# Mutating a minibinder against a DUF3990 domain-containing protein

Target, a DUF3990 domain-containing protein: MEKNIIYHGSNVEVSVPRILQNGFYKDFGYGFYCTSYEKQAKRWALTRRGASMVNRYKYMPNAELKVLKFDEMTDAWLDFVVDCRQGIEHDYDIVEGPMADDQIWNFVEGFIDGKIPRDAFWGLVRFNYPTHQIVFCTESALKTLTFEGSETL

Starting design, a 68-residue minibinder: QIKVPLDVQIAAQLLINAIAEKKMAKRKDEGIEEPTTLLEAEGKTYKVEFLIDYDEDLKYVEIIEIYQ

Co-folded model of the target and the binder:
Amino acid sequence: MEKNIIYHGSNVEVSVPRILQNGFYKDFGYGFYCTSYEKQAKRWALTRRGASMVNRYKYMPNAELKVLKFDEMTDAWLDFVVDCRQGIEHDYDIVEGPMADDQIWNFVEGFIDGKIPRDAFWGLVRFNYPTHQIVFCTESALKTLTFEGSETL
Amino acid sequence: QIKVPLDVQIAAQLLINAIAEKKMAKRKDEGIEEPTTLLEAEGKTYKVEFLIDYDEDLKYVEIIEIYQ
Repeated sequence: MEKNIIYHGSNVEVSVPRILQNGFYKDFGYGFYCTSYEKQAKRWALTRRGASMVNRYKYMPNAELKVLKFDEMTDAWLDFVVDCRQGIEHDYDIVEGPMADDQIWNFVEGFIDGKIPRDAFWGLVRFNYPTHQIVFCTESALKTLTFEGSETL
Repeated sequence: QIKVPLDVQIAAQLLINAIAEKKMAKRKDEGIEEPTTLLEAEGKTYKVEFLIDYDEDLKYVEIIEIYQ
């Protein structure tokens, strides 16, 4: 496990990350959502009311934690996202993979609602823009993060 | 940004994927193109702005905007 720099876009500085249980449309369940893509975090920050800030953390993996990683958008990834969006809980400390962001969010919703068959879904997202999210789902997972600063945009 | 019904989004995405696939088959050099096209759906005409990234390893097609 190698050290990584990861980002969190927000309207405030987040020197002490926390897990909030009041969100909707969560791809990997409740957790603290980060990305390795600074541009992606900046885009998230710019959609917030008030200030737009990008928080930066050093991520130090811990081999004792339960980690689920999706290298790409697969049937397993899709099924996991669907379960999480329907409120089904999981036992992972950290989940990492592609995000079902605004570019494909409606297609995932259409798949859940039965309006888009699975084979059609893969045709719709065939040329999707690559994304990355890493979600810290437990208090033990949050301890792997060291705050390194924030930037106002 | 104008919200459009899911059926229009599906039709737009399928259309730009088909356009992009044809263009990708003919083009050999890398680069970014931002074309537009017209979509007829449910008795309305929409203008679809989209992006094609001709990256040799990872080709992408993304809707930029849909206007009525």

The starting design sat on the target through helix 1 and strand 3. Along the helix, binder L6 touched target K115, Q9 hydrogen-bonded to target N106, and I10, Q13 and L14 covered a hydrophobic patch formed by target F107, I116 and L124. Binder N17 hydrogen-bonded to the target G123 backbone, and E21 formed a salt bridge with target R126. On the strand, Y60 lay against target N128 and Y129, while V61 paired backbones with target F127.

All structures and outcomes here are computer predictions, untested by experiment. Each design mutated the best binder so far, called the baseline, and was compared with it.

## 1. L6S/Q9Y/E21Y/M24L

This variant was predicted to lower affinity sharply. It could not be placed reliably on the target. Losing the salt bridge to target R126 may have hurt, but the residues touching target K115, N106 and F127 changed too.

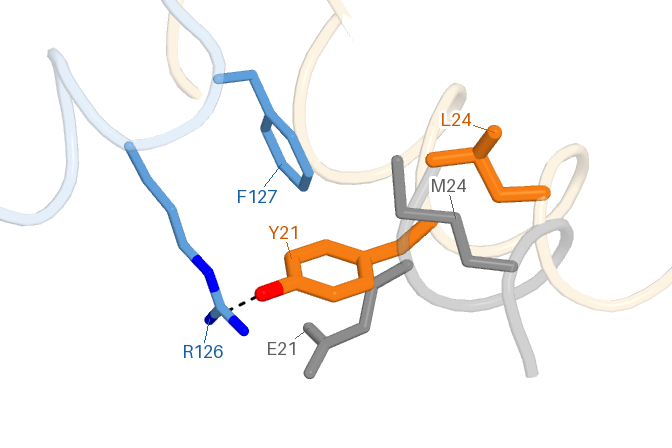
E21Y/M24L near target R126 and F127, with old side chains gray, new ones orange and target residues blue. Throughout, dashed lines are the polar contacts of just the one model drawn; the discussion ignores those that don't recur across predictions.

## 2. L6E

The predicted binding verdict for L6E was much worse. Glutamate might seem a natural partner for target K115, yet no dependable binding mode emerged. Leucine probably supplied nonpolar contact in a spot where a carboxylate would be costly to strip of water.

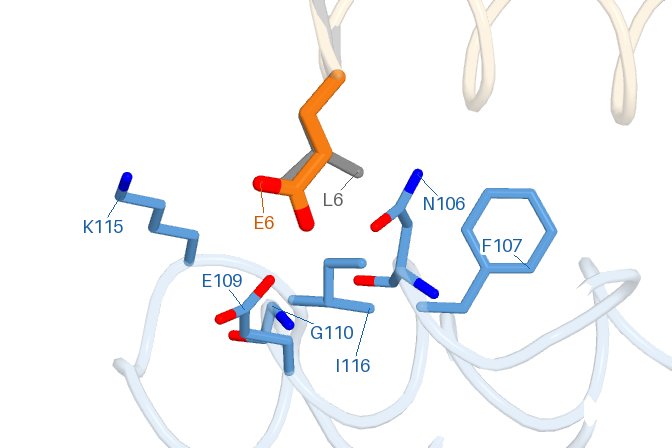
L6E overlaid on the earlier pose, near target F107, E109, K115 and I116.

## 3. V61I

Against the baseline, V61I won on predicted affinity and was carried forward. Isoleucine kept valine's backbone hydrogen bond and side-chain contact with target F127, while binder I63 gained a backbone hydrogen bond to target Q103. The extra methyl group may have adjusted how the strand sat.

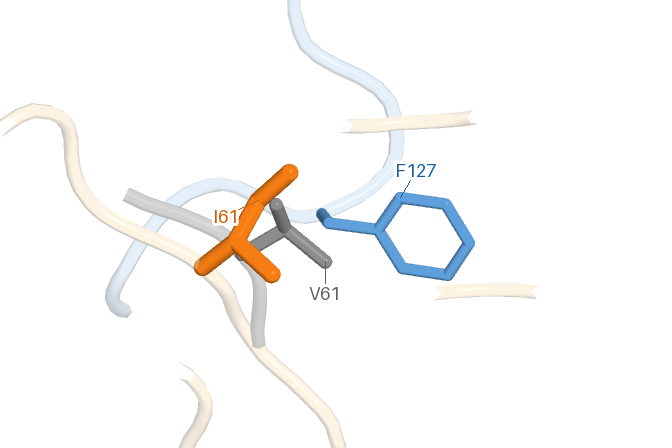
V61I beside target F127.

## 4. P35I/L51T/I61V/E62S

These substitutions enhanced predicted affinity and became the baseline. Binder E62 had only grazed target Q103, whereas the smaller serine settled against target Y129. Binder A20 also reached target F127. Restoring valine preserved the contacts at 61, so isoleucine was not essential. Positions 35 and 51 made no lasting contact, and no single mutation can take the credit.

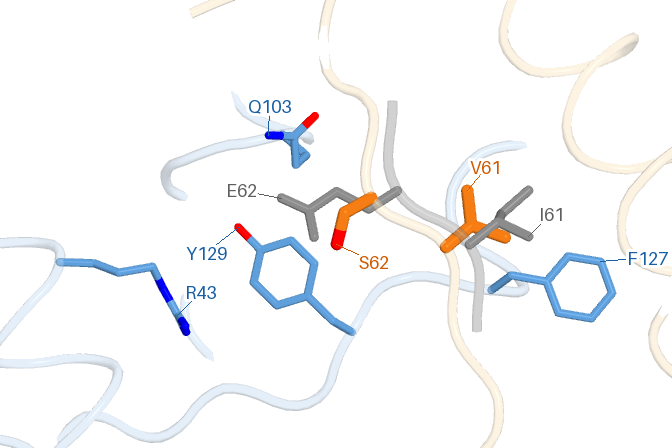
I61V/E62S with target R43, Q103, F127 and Y129.

## 5. Q9Y/Q13L/A20F/E56D

This design was predicted to be strongly affinity-lowering. Its placement was uncertain. Q9Y removed an amide that hydrogen-bonded to target N106, Q13L altered the cover over target F107 and L124, and A20F may have crowded target F127. Binder E56 had been outside the interface.

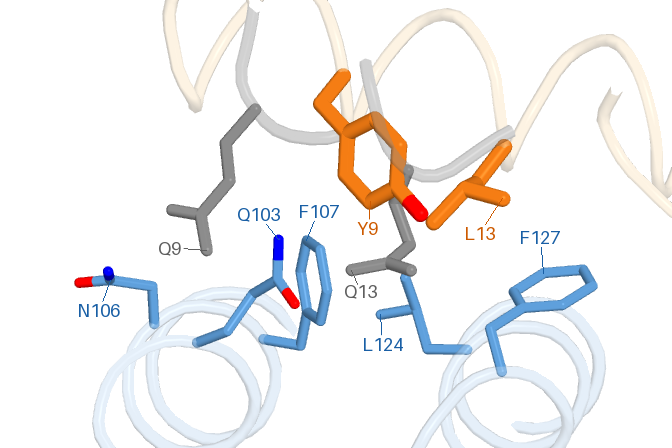
Q9Y/Q13L near target N106, F107 and L124.

## 6. L58P/Y60F/I63N

Here the verdict was improved predicted binding, and all three mutations were kept. Phenylalanine lay against target Y129 and P130 as tyrosine had, suggesting the hydroxyl was dispensable. Position 63 went from brushing target Q103 to making a backbone hydrogen bond with it. Binder Q1 gained contact with target W105, and binder I64 with Q103. Proline 58 made no persistent contact but could have stiffened its loop; the individual contributions are unresolved.

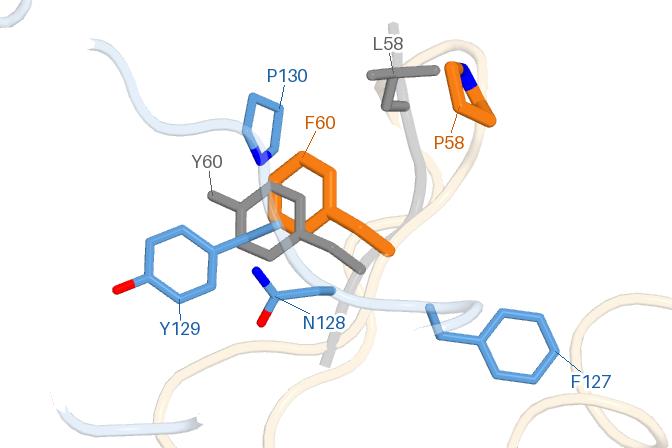
L58P/Y60F near target N128, Y129 and P130.

## 7. Q1P/K22E/F60Y/I64H

This variant lost to the baseline on predicted affinity. Proline gave up Q1's contacts with target W105 and N106, and histidine gave up I64's with target Q103. Backbone-mediated hydrogen bonds from binder I2 and Q9 also disappeared. Tyrosine 60 kept the same partners and position 22 stayed off the interface, so positions 1 and 64 are the likelier causes.

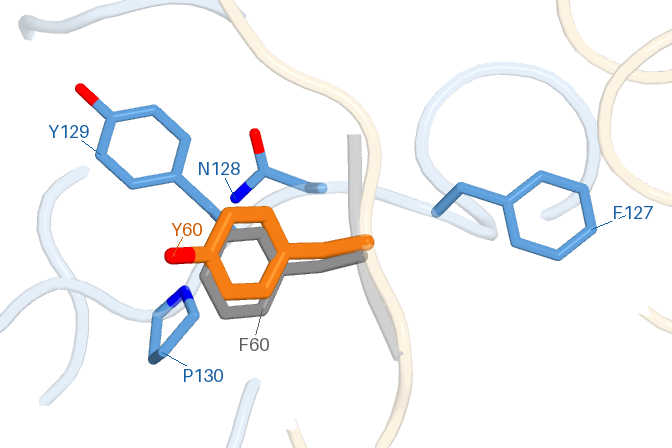
F60Y beside target Y129 and P130.

## 8. Q1L/L6T/V61F

These substitutions greatly reduced predicted affinity. No trustworthy complex was obtained. In the baseline, binder L6 nestled against target N106, F107 and I116, which threonine may be too short to do. Leucine lacks Q1's amide for bonding to N106, and phenylalanine could disturb V61's backbone pairing with target F127 and Y129.

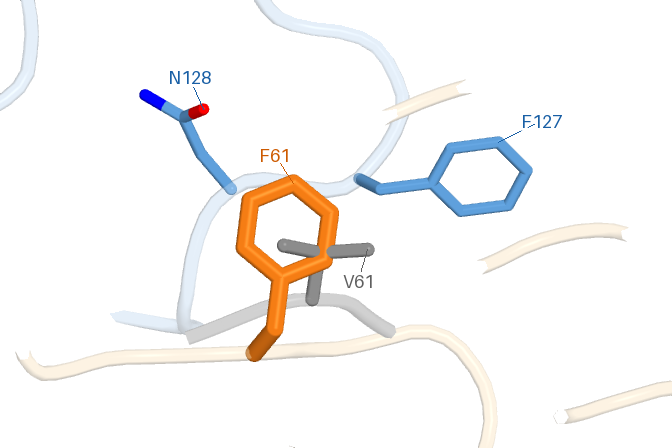
V61F near target F127 and N128.

## 9. L6K/Q9E/F60R/I64Q

This combination was predicted to lower affinity drastically. It had no well-defined docking position. Charges replaced binder L6 and F60, which had rested on largely nonpolar target surfaces. Glutamate cannot donate a hydrogen bond to the target Q103 backbone as Q9 could, and I64's hydrocarbon contact with Q103 changed as well. Any of these could have contributed.

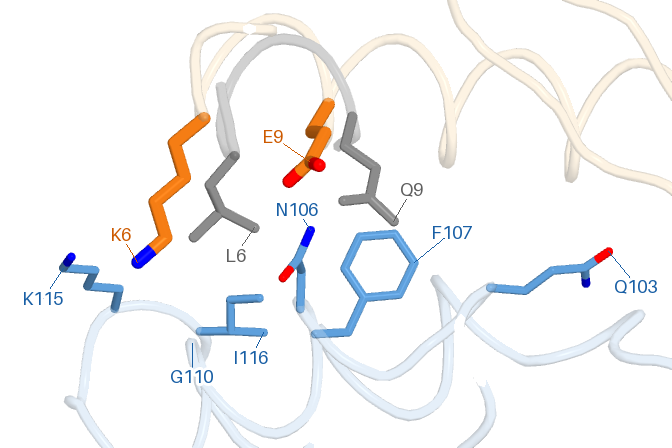
L6K/Q9E overlaid on the earlier pose, near target Q103, N106, F107 and I116.

## 10. S62K

For S62K, the predicted binding verdict was worse. Serine had fitted against target Y129, but lysine only skimmed Y129 and Q103. Binder Q1 lost target W105, I2 lost its hydrogen bond to target N106, and Q9 lost its bond to the Q103 backbone. A long, charged side chain here apparently unsettled contacts elsewhere.

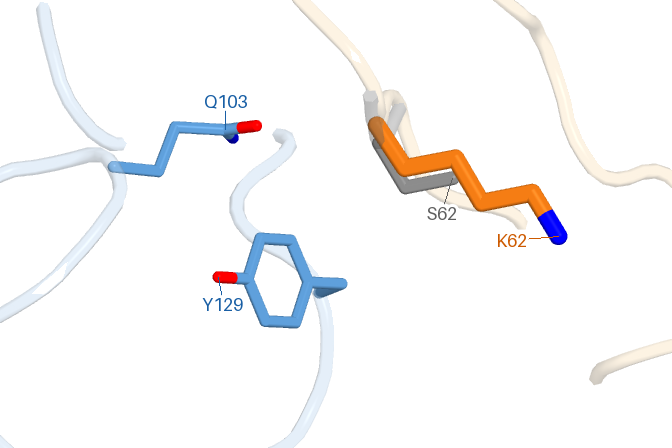
S62K between target Q103 and Y129.

## 11. L6I/N17D/A20V/V61A

Against the baseline, this design lost heavily on predicted affinity. Its orientation was unresolved. Binder N17 had hydrogen-bonded to the backbones of target G123 and L124, and aspartate lacks its donor group. A20V added bulk beside target F127, V61A removed some, and L6I reshaped the contact with target F107 and I116.

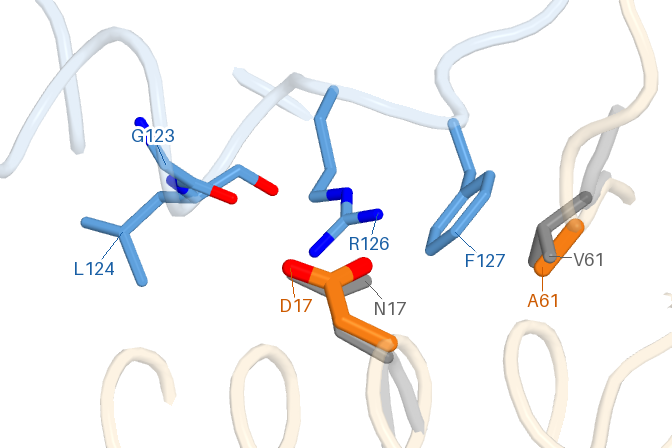
N17D/V61A overlaid on the earlier pose, near target G123, L124 and F127.

## 12. Q1W/Q13V/F60L/I64T

These substitutions severely reduced predicted affinity. The modelled complex was unreliable. Shorter residues at 13 and 64 may have failed to reach target F107, L124 and Q103. The design also gave up Q1's amide at target N106 and F60's ring against target Y129 and P130.

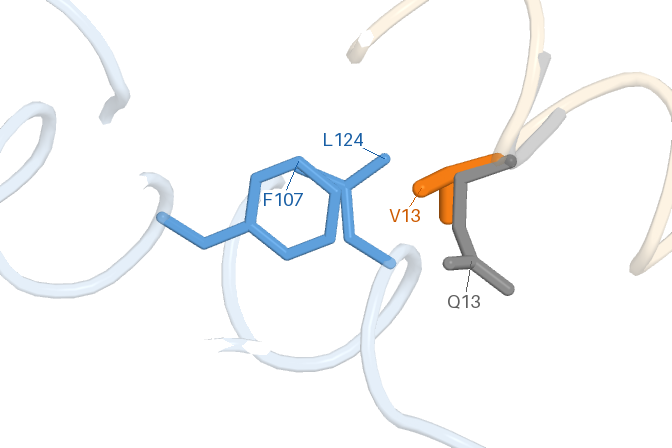
Q13V overlaid on the earlier pose, near target F107 and L124.

## 13. I64Q

I64Q alone was predicted to be strongly affinity-lowering. No convincing binding mode remained. Isoleucine had both leaned against target Q103 and hydrogen-bonded to it through the backbone. Glutamine has the same backbone atoms, so isoleucine's branched, nonpolar side chain probably held this loop in position. This mutation might also account for design 9's result.

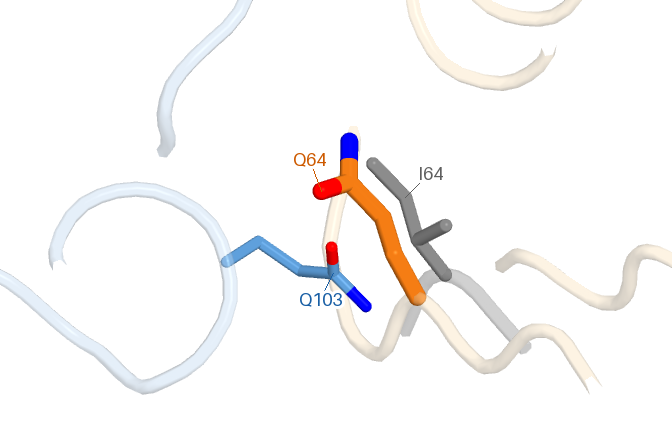
I64Q beside target Q103.

## 14. I2Q/E21N/F60L

The verdict here was far poorer predicted binding. The binder could not be positioned with certainty. Neutral asparagine cannot keep E21's salt bridge to target R126, and leucine offers target Y129 and P130 no aromatic face. Binder I2 had bonded to target N106 through its backbone, leaving its side chain's role unclear.

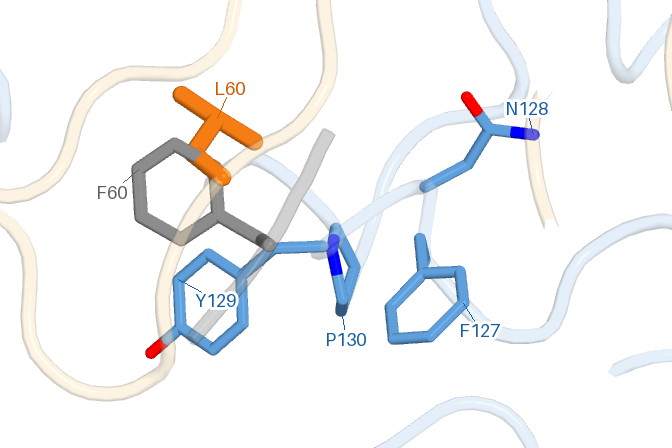
F60L near target Y129 and P130.

## 15. I2Q/I10L/E21D/N63T

This variant fell far behind the baseline on predicted affinity. Its docking was ambiguous. Leucine may fit target F107, I116 and L124 less well than I10 did, and aspartate keeps E21's charge but has less reach toward target R126. Positions 2 and 63, which had made backbone bonds to target N106 and Q103, changed too.

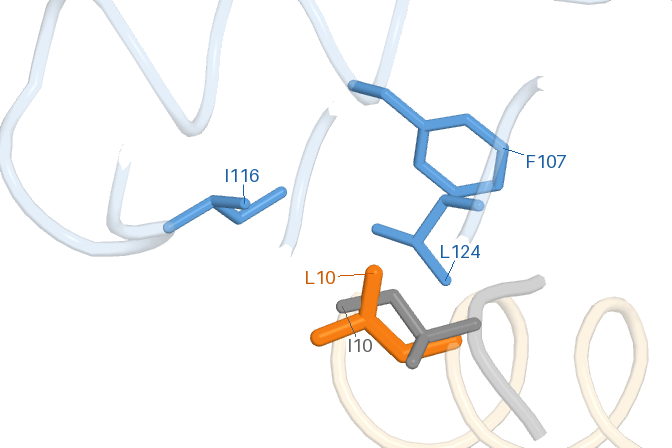
I10L overlaid on its surroundings, target F107, I116 and L124.

## 16. L6Q/N17H/E21D/V61L

These substitutions cut predicted affinity steeply. They yielded no credible arrangement. Glutamine put a polar group where L6 met target F107 and I116, while the other mutations altered the residues around target F127, including the partners of G123 and R126. The causes cannot be separated.

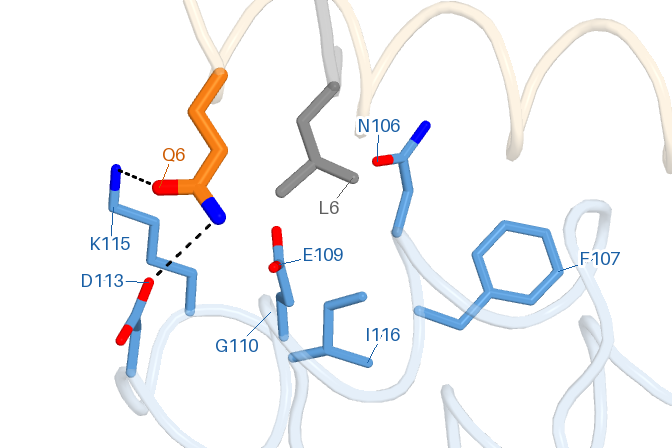
L6Q near target N106, F107, K115 and I116.

## 17. Q1L/Q13I/L14G

This design was predicted to lower affinity greatly. Isoleucine 13 still touched target F107 and L124, but leucine 1 lost Q1's hold on target W105 and N106. Glycine lost L14's contact with L124 and may also have loosened the helix. Binder I10 slipped off F107, and I2 and Q9 lost hydrogen bonds.

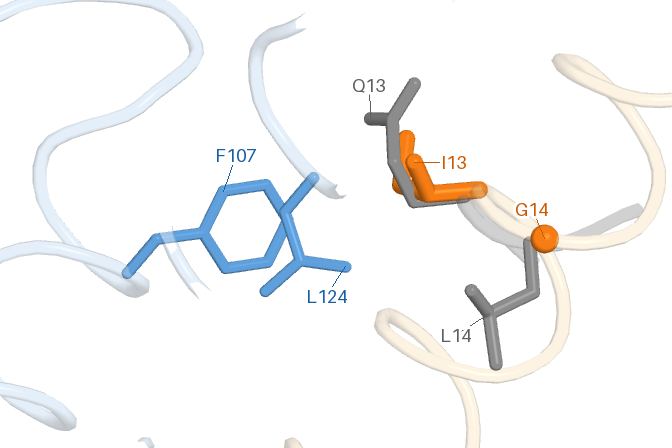
Q13I/L14G beside target F107 and L124.

## What this target wants

Design 6 was the best overall, with a confidently modelled interface and far better predicted binding than the start. It carried P35I/L51T/L58P/Y60F/E62S/I63N.

Final sequence: QIKVPLDVQIAAQLLINAIAEKKMAKRKDEGIEEITTLLEAEGKTYKVEFTIDYDEDPKFVSNIEIYQ

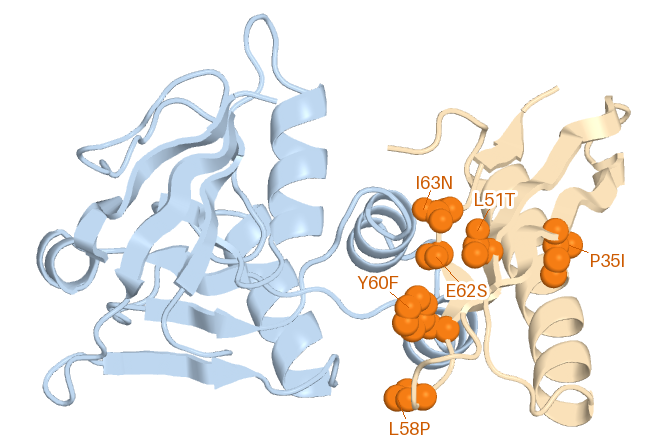
The final complex, with the target pale blue, the binder pale orange and side chains that differ from the start as orange spheres.

The predictions favored keeping helix 1 intact, with nonpolar L6, I10 and L14, plus Q13, over target F107, I116 and L124. Binder amides Q1 and Q9 served target N106, N17 bonded to the target's backbone, and E21 paired with target R126. Small A20 and nonpolar M24 flanked target F127.

On strand 3 and the following loop, the predictions favored an aromatic residue at 60 against target Y129 and P130, valine or isoleucine at 61 beside target F127, small serine at 62, and N63 and I64 at target Q103.

The clearest things to avoid, each tested alone, were glutamate at 6, lysine at 62 and glutamine at 64. Most other preferences came from combined mutations and remain tentative.